The target is a bacterial phycobilisome protein, possibly one domain of a longer chain; phycobilisomes are the light-harvesting antennae of cyanobacteria. The binder is a nanobody of 115 residues, and both chains are numbered sequentially from their first residue.

Target sequence: MLQSSQLQTLRSRYLQLTNQTLPDLAKTRAFSVRFNHCFQRIILDNLFQTCWYEALESKTPAYQQLSTSQLEAAIDLAEAIIEQPDEYLNQLNDNSLRWRGHKN

Starting design: QVQLQESGGGLVQPGGSLRLSCAASGSISEDYVMGWYRQPPGKQREWVATISSGGDADYADSVKGRFAISRDNAKNTVYLQMNDLKPEDTAVYYCNADLGDRISWGQGTQVTVSS

Predicted structure:
């Protein structure tokens, strides 16, 4: 498989999950967030285990800077949010907020 | 691409007030969070305040009751009203716009609180 074709497929899946699937799911789940940018923040921060913009260029969309293995891991996180109890997402959000200094 | 332009920094005496502004321009088609961070001399950047597009504000404990963040969505501008300023508020203040998978940062504006 060509690297660029695989990369585009993974990017599209990641964006579908964060822009559509997870926000729609938030309408019926007890998530602490509900908007696409919240899910992107949460997934990216947990992927890097810090503020993601310390690992990537912040002005360029993060999904364009991820490798195939990083996109696969990000997709795995998004799918785990769907499959696990609501507390899983809420813990990932707490991690992100702690790294960003919003919680101690 | 979102571009941010900050203004309002300066030198002020303890107990004084300043109002910072941050104007956002460029393509913004979704909800986003705007915020203020600061970097004191010799320290790491720390969060100060954020405000959602719906106007929900949140603050670091060190500034609660003294600082107020607000936004004018028609102008894509966020403000930070800083009252009862203290020497420990001295820092470069940075505005950001958090779009989730992108973050735009301003260049920073210096606030110095000194007698």
């Amino acid at each position: 498989m060509l690297q660029s074709s695989q990369l585009q497929t993974l990017r599209s899946r990641y964006l579908q999950l964060t822009n559509q699937t997870l926000p729609d799911l938030a309408k019926t789940r007890a998530f602490s967030v509900r908007f696409n940018h919240c899910f992107q923040r949460i997934i990216l921060d947990n992927l890097f285990q810090t503020c993601w913009y310390e690992a990537l260029e912040s002005k360029t969309p993060a999904y364009q800077q991820l490798s195939t293995s990083q996109l696969e891991a990000a997709i795995d996180l998004a799918e785990a949010i769907i499959e696990q109890p609501d507390e899983y997402l809420n813990q990932l959000n707490d991690n992100s907020l702690r790294w960003r200094g919003h919680k101690n | 691409q979102v571009q941010l332009q900050e203004s309002g920094g300066g030198l002020v005496q303890p107990g004084g007030s300043l109002r910072l502004s941050c104007a956002a321009s460029g393509s913004i088609s979704e909800d986003y969070v705007m915020g203020w961070y600061r970097q004191p001399p010799g320290k790491q950047r720390e969060w100060v305040a954020t405000i959602s597009s719906g106007g929900d504000a949140d603050y670091a404990d060190s500034v609660k009751g003294r600082f107020a963040i607000s936004r004018d969505n028609a102008k894509n501008t966020v403000y930070l009203q800083m009252n009862d300023l203290k020497p420990e508020d001295t820092a470069v203040y940075y505005c950001n716009a958090d779009l989730g998978d992108r973050i735009s940062w301003g260049q920073g504006t210096q606030v110095t609180v000194s007698s």

The nanobody sits across helical and loop segments of the target, and its third loop, CDR3, makes most of the contact. Binder Asp98 forms a salt bridge with target Arg100. The backbone of Gly100 hydrogen-bonds to Trp52, and that of Asp101 to Gln40 and Ala62, while Asp101 also packs on Gln40 and Pro61. Arg102 lies against Thr60 and Pro61, and Ile103 covers Trp52 and Tyr53 while its backbone bonds to Ser58. Outside CDR3, Glu30 in CDR1 hydrogen-bonds to Asn36, and the framework residue Trp47 packs on His102. The structures and the changes in binding described here are all computed; none has been measured.

The first variant carries G100D, in the middle of CDR3. Gly100 has no side chain and meets the target through its backbone hydrogen bond to Trp52. The edit brings a large predicted loss, and the model no longer places the binder with any certainty, so no new contacts can be read. Asp adds both bulk and charge where there was neither, which probably disturbs this close approach. The starting design remains the working design.

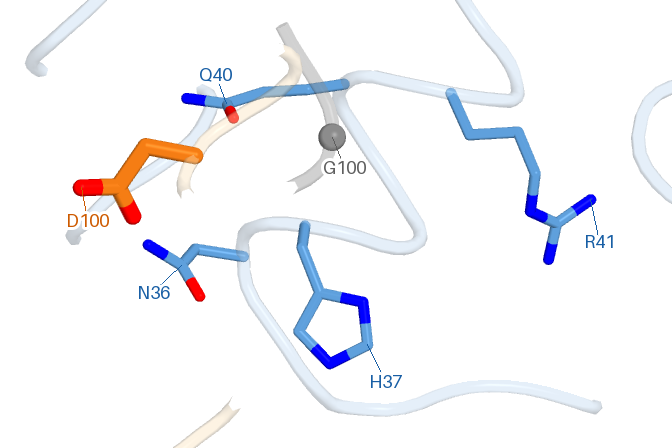
G100D laid onto the earlier pose, with the old side chain in gray, the new one in orange and target residues Asn36, His37, Gln40 and Arg41 in blue. The close-ups each come from a single predicted structure, whose polar contacts are dashed; the description keeps to bonds found in a majority of the models.

D31N changes a CDR1 residue. Asp31 lies at the edge of the interface, in only slight contact with target Phe35 and His37. The variant is superior by the score. Asn31 keeps the same light contacts, while the Glu30 bond to Asn36 and the packing of Asp101 on Pro61 disappear, so the contacts do not explain the gain. One possibility is that a neutral side chain suits the neighborhood of Phe35 better than a charge without a partner. D31N is carried forward.

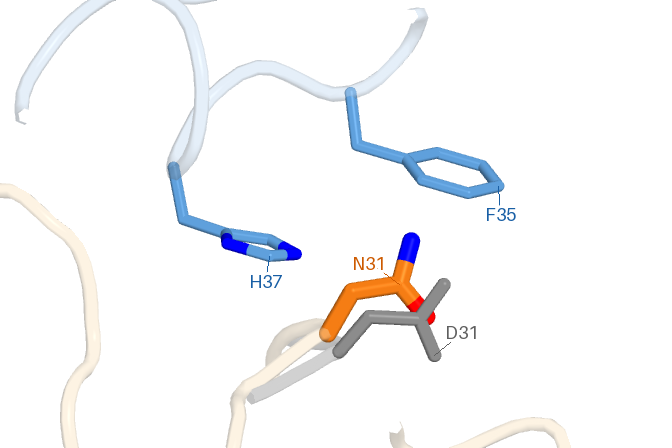
D31N beside target residues Phe35 and His37.

G100Y puts a large aromatic side chain at the glycine whose backbone bonds to Trp52. It is predicted to be very harmful, and again the binder has no dependable placement. Size is the likely problem, since Tyr needs room that Gly never used. The working design keeps Gly100.

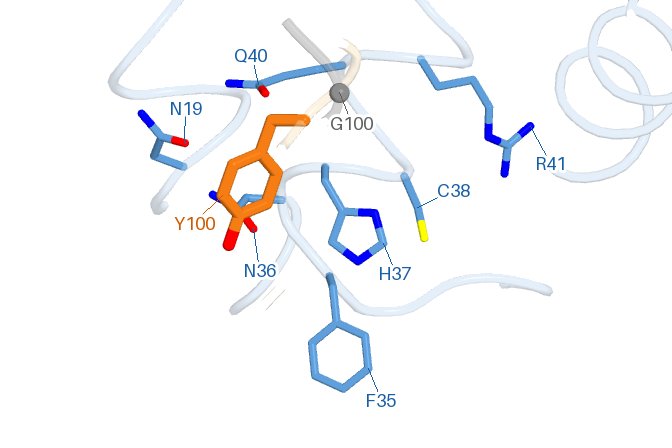
G100Y laid onto the earlier pose, near target residues Phe35, His37, Gln40 and Arg41.

The next variant combines N31L + R102M. In the working design Asn31 lightly meets Phe35 and His37, and Arg102, in CDR3, packs on Lys59 and Pro61. Predicted binding is weaker. Leu31 has no lasting contact with the target, although neighboring Tyr32 now packs on His37; Met102 rests on Lys59, Thr60 and Pro61. An exposed greasy side chain at position 31 may be part of the cost, but the pair does not show which edit is responsible. Neither is kept.

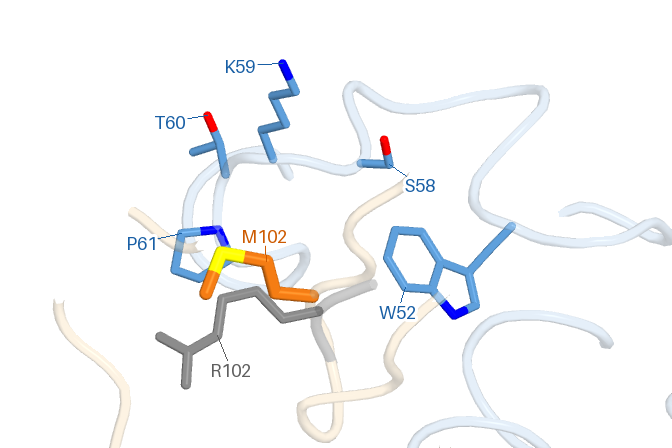
R102M, from the paired variant, beside target residues Lys59, Thr60 and Pro61.

D98Y + L99Y alters two neighbors in CDR3. Asp98 holds the salt bridge with Arg100, and Leu99 lightly meets His37 and Gln40. The variant is far inferior by the score, with no trustworthy arrangement at the interface. Tyr cannot replace the negative charge that pairs with Arg100, a plausible reason for much of the loss, though the second Tyr may contribute. The working design is unchanged.

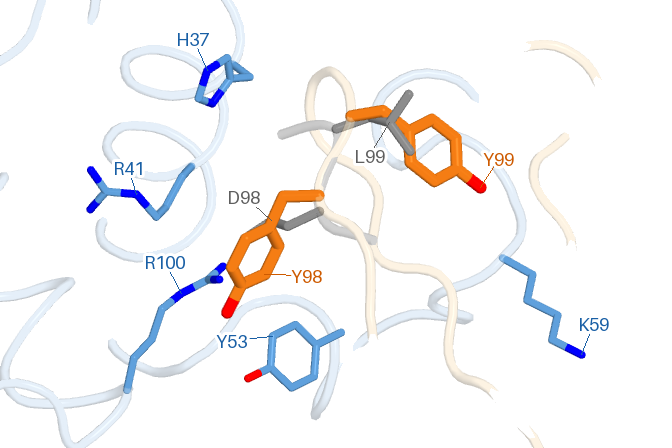
D98Y and L99Y laid onto the earlier pose, near target residues His37, Arg41 and Arg100.

L99I + G100N pairs a modest change of shape at Leu99, which lightly touches His37 and Gln40, with a polar side chain at Gly100, which bonds to Trp52 through its backbone. A large predicted loss follows, and the pose cannot be relied on. Asn is smaller than Tyr and uncharged, unlike Asp, yet it still adds bulk at position 100; that may matter most, although the two edits are not separated. Both are dropped.

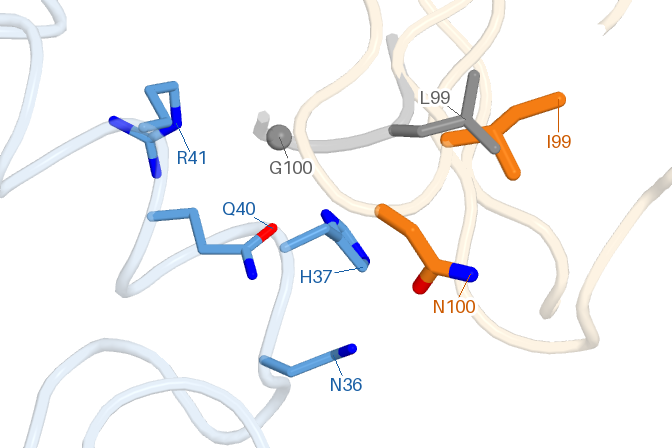
L99I and G100N laid onto the earlier pose, near target residues Asn36, His37 and Gln40.

D101K reverses a charge in CDR3. Asp101 packs on Gln40 and makes backbone hydrogen bonds to Gln40 and Ala62. Predicted binding is much weaker, and the model loses its hold on the binder's position. Lys is longer as well as oppositely charged, and either property could upset so closely held a residue. Asp101 stays.

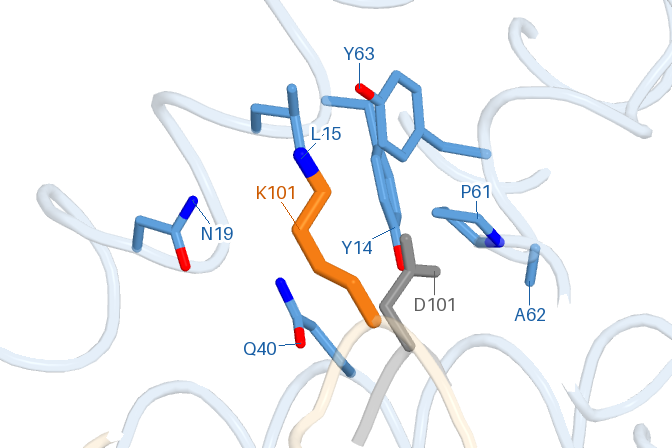
D101K laid onto the earlier pose, near target residues Tyr14, Gln40, Ala62 and Tyr63.

L99F + D101Y brings in two aromatic rings. Leu99 starts with its slight contact to His37 and Gln40, and Asp101 with its packing on Gln40 and its two backbone bonds. The variant is inferior by the score, though its pose holds. Phe99 touches the same residues lightly; Tyr101 retains both backbone bonds and spreads over Gln40, Pro61 and Tyr63, while binder Trp105 no longer packs on Tyr53. Extra aromatic surface evidently does not guarantee a gain, and the loss cannot be assigned to one edit. The working design stands.

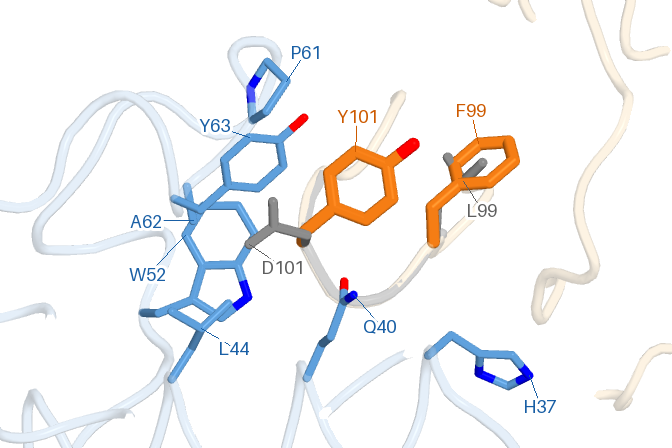
L99F and D101Y beside target residues His37, Gln40, Pro61 and Tyr63.

L99Q tests a polar side chain at position 99, where Leu makes only light contact with His37 and Gln40. This one is predicted to be helpful. Gln99 touches the same two residues just as lightly, but Asp101 gains a hydrogen bond to Tyr14, while Ile103 loses its backbone bond to Ser58. A polar side chain may simply suit these polar neighbors better than a greasy one. L99Q joins D31N in the working design.

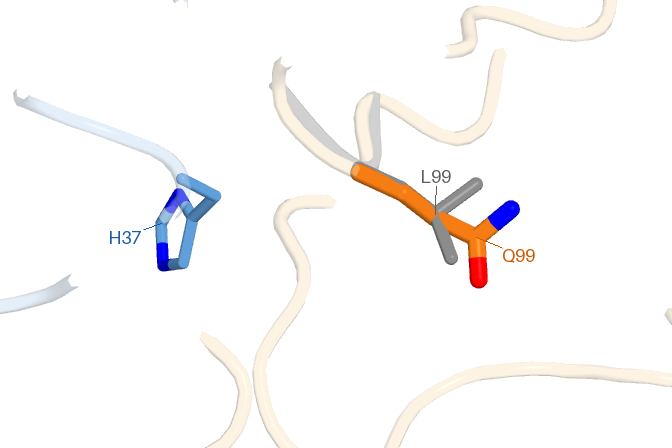
L99Q beside target residue His37.

G54D moves to CDR2, where Gly54 has no lasting contact with the target. The edit is predicted to be harmless, leaving binding about where it was. Asp54 does form a salt bridge with Arg34, as opposite charges should, but shedding water from both partners may cancel the benefit. The working design keeps Gly54.

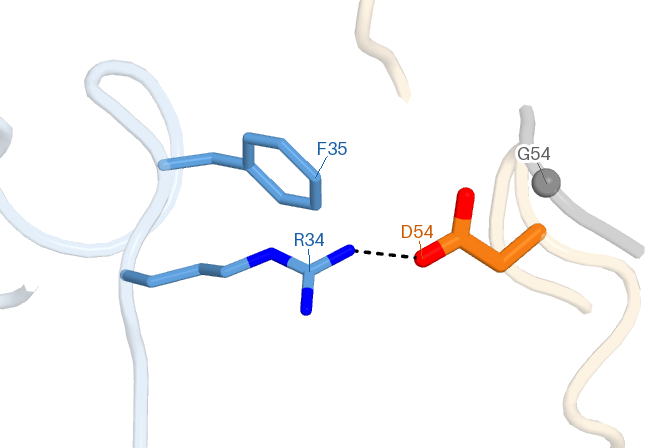
G54D beside target residues Arg34 and Phe35.

G100L returns to the glycine that bonds to Trp52 through its backbone, this time with a greasy side chain. The result is a large predicted loss and no reliable placement. As Leu is neither charged nor polar, bulk is the simplest explanation. The edit is not adopted.

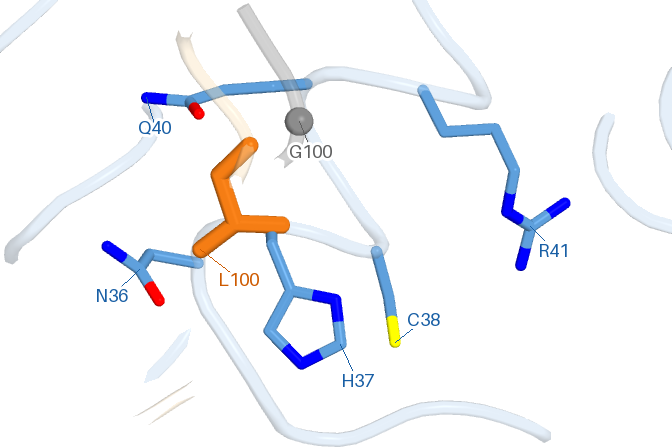
G100L laid onto the earlier pose, near target residues His37, Cys38, Gln40 and Arg41.

D101M removes the charge from a residue that now does more than at the start. In the working design the Asp101 side chain hydrogen-bonds to Tyr14 and to the backbone of Tyr63, and the residue packs on Tyr14, Gln40 and Tyr63 while its backbone bonds to Gln40 and Ala62. The variant is far inferior by the score, and its pose is unreliable. Met cannot make those side-chain hydrogen bonds, which probably accounts for part of the loss. Asp101 remains.

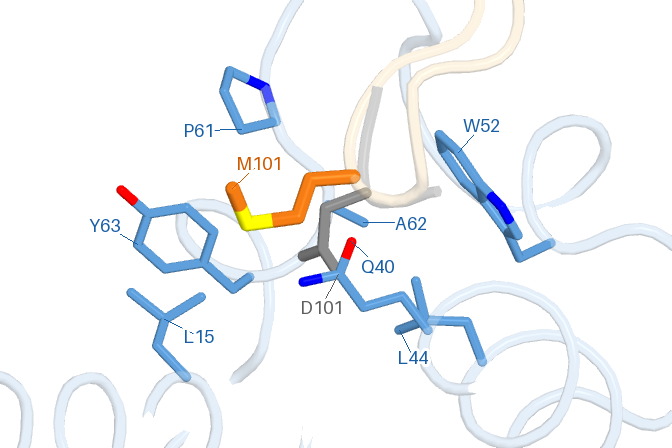
D101M laid onto the earlier pose, near target residues Gln40, Leu44, Ala62 and Tyr63.

V33A + R102L joins a trimmed CDR1 residue to a greasy one in CDR3. Val33 lightly touches His37; the Arg102 side chain hydrogen-bonds to the backbone of Lys59 and packs on Pro61. Predicted binding is stronger. Ala33 keeps its light touch, Leu102 packs on Lys59, Thr60 and Pro61, and Ser53 now packs on Phe35. Replacing a positive charge near Lys59 with a greasy side chain may help, but the credit cannot be divided between the edits. Both are carried forward.

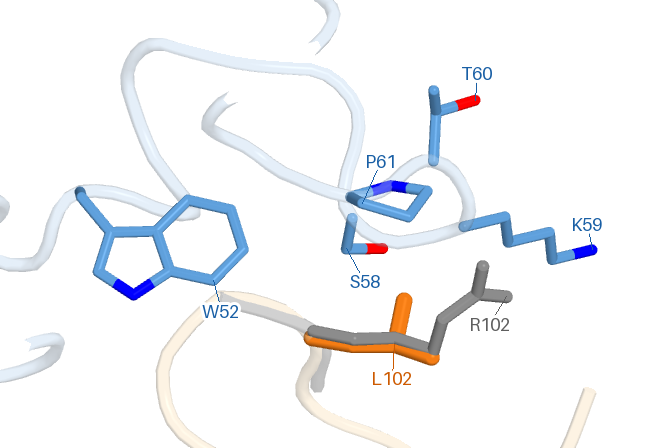
R102L, from the paired variant, beside target residues Lys59, Thr60 and Pro61.

N31R places a long, positively charged side chain in CDR1, where Asn31 packs on Phe35. A predicted loss results. Arg31 hydrogen-bonds to Asn19 and Gln40, and Ser53 bonds to His37, but Ser53 gives up its packing on Phe35 and the backbone of Asp101 its bond to Gln40. The new bonds apparently do not repay what the longer side chain displaces. Asn31 is retained.

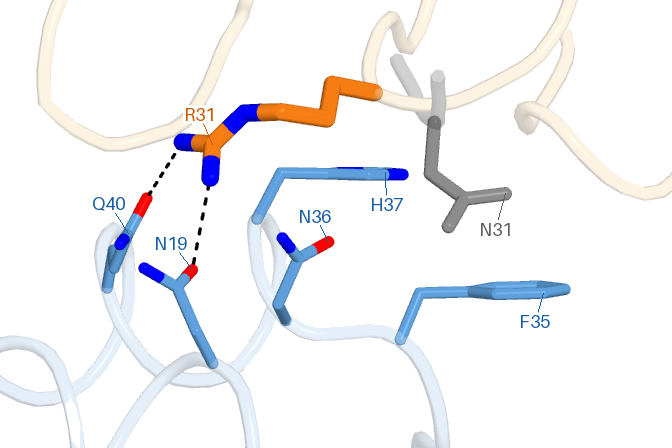
N31R beside target residues Asn19, Phe35, His37 and Gln40.

S53T adds one methyl group in CDR2, at a Ser that packs on Phe35. The score barely moves. Thr53 keeps that packing and also hydrogen-bonds to His37, yet the additional bond brings no predicted advantage. So small a change in size and polarity fits a neutral result, and the working design keeps Ser53.

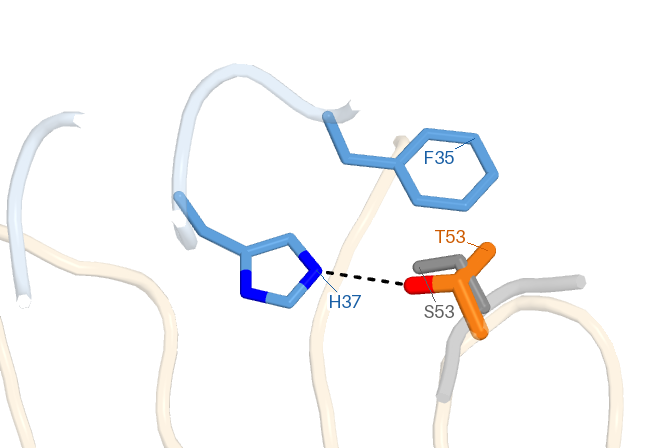
S53T beside target residues Phe35 and His37.

S52D + G54D introduces two acids into CDR2. Ser52 has no lasting contact, and Gly54 only grazes Arg34 and Phe35. The pair yields a predicted gain. Asp52 packs on Phe35 and hydrogen-bonds to His37; Asp54 forms a salt bridge with Arg34 and also packs on Phe35, while Ser53 loses its own packing there. Negative charge suits a surface offering Arg34 and His37. G54D alone was neutral in an earlier background, so Asp52 or the combination may matter, but S52D has not been tried by itself. Both edits enter the working design.

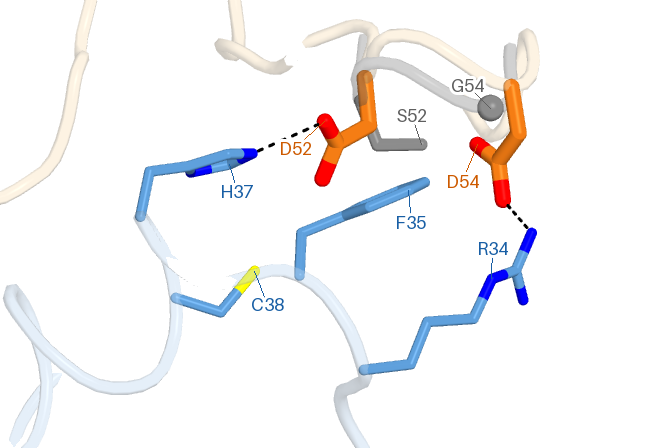
S52D and G54D beside target residues Arg34, Phe35 and His37.

S53T + G100S pairs the methyl addition, at a Ser now only lightly touching Phe35, with the smallest hydroxyl side chain at the glycine whose backbone bonds to Trp52. Predicted binding is far weaker, with no dependable pose. Since S53T was harmless by itself in the previous working design, suspicion falls on Ser100, though the background has changed. Neither edit is kept.

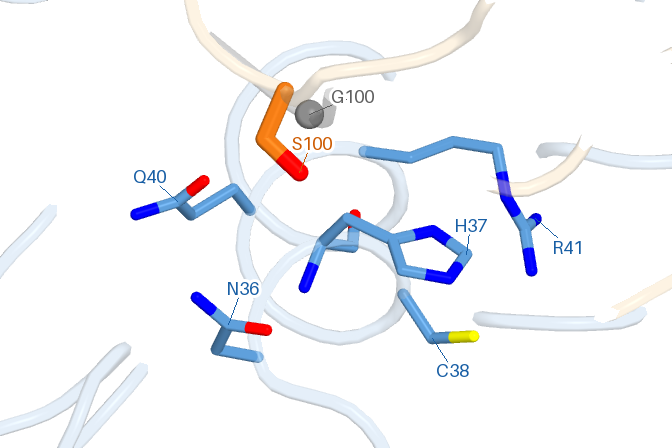
G100S, from the paired variant, laid onto the earlier pose near target residues Asn36, His37, Gln40 and Arg41.

The best design overall is therefore the one carrying D31N, V33A, S52D, G54D, L99Q and R102L, with a large predicted gain over the start.

Final design: QVQLQESGGGLVQPGGSLRLSCAASGSISENYAMGWYRQPPGKQREWVATIDSDGDADYADSVKGRFAISRDNAKNTVYLQMNDLKPEDTAVYYCNADQGDLISWGQGTQVTVSS

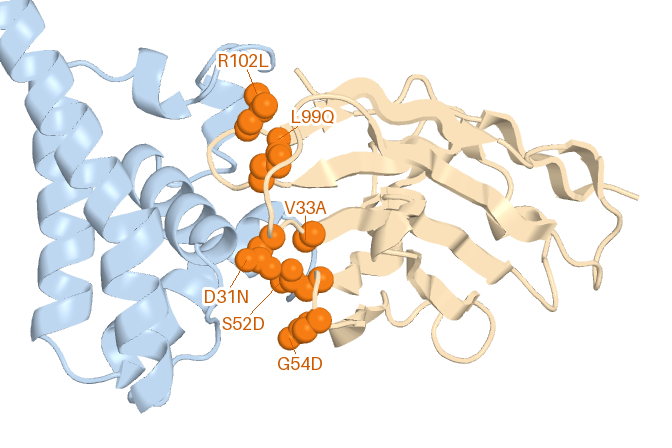
The whole final complex, with the target in pale blue, the binder in pale orange and the side chains that differ from the start as orange spheres.

For this target, the predictions favor a binder whose CDR3 approaches closely and whose acids meet the basic residues. Position 100 should stay Gly: every replacement tried, whether charged, aromatic, greasy or small and polar, goes with a large predicted loss, though Asn and Ser came with partner edits. Position 101 wants Asp, which in the final model reaches Tyr14 and the backbone of Tyr63; Lys and Met are strongly disfavored, and Tyr fares worse in a pair. Asp98 is best kept opposite Arg100, although its only replacement was also paired. Ile103, never varied, supplies greasy contact with Trp52 and Tyr53.

Around this core, Asp at 52 and 54 suits His37 and Arg34, with the benefit established only for the two together. Asn is the best choice tried at 31, where Asp and Arg score lower and Leu does so in a pair. Gln improves on Leu at 99, while Ser and Thr are interchangeable at 53 when tested alone. Leu at 102 is favored only alongside Ala33, so its own value remains open. What to avoid is bulk at position 100, loss of the acid at 101, and the assumption that an added contact must improve the predicted binding.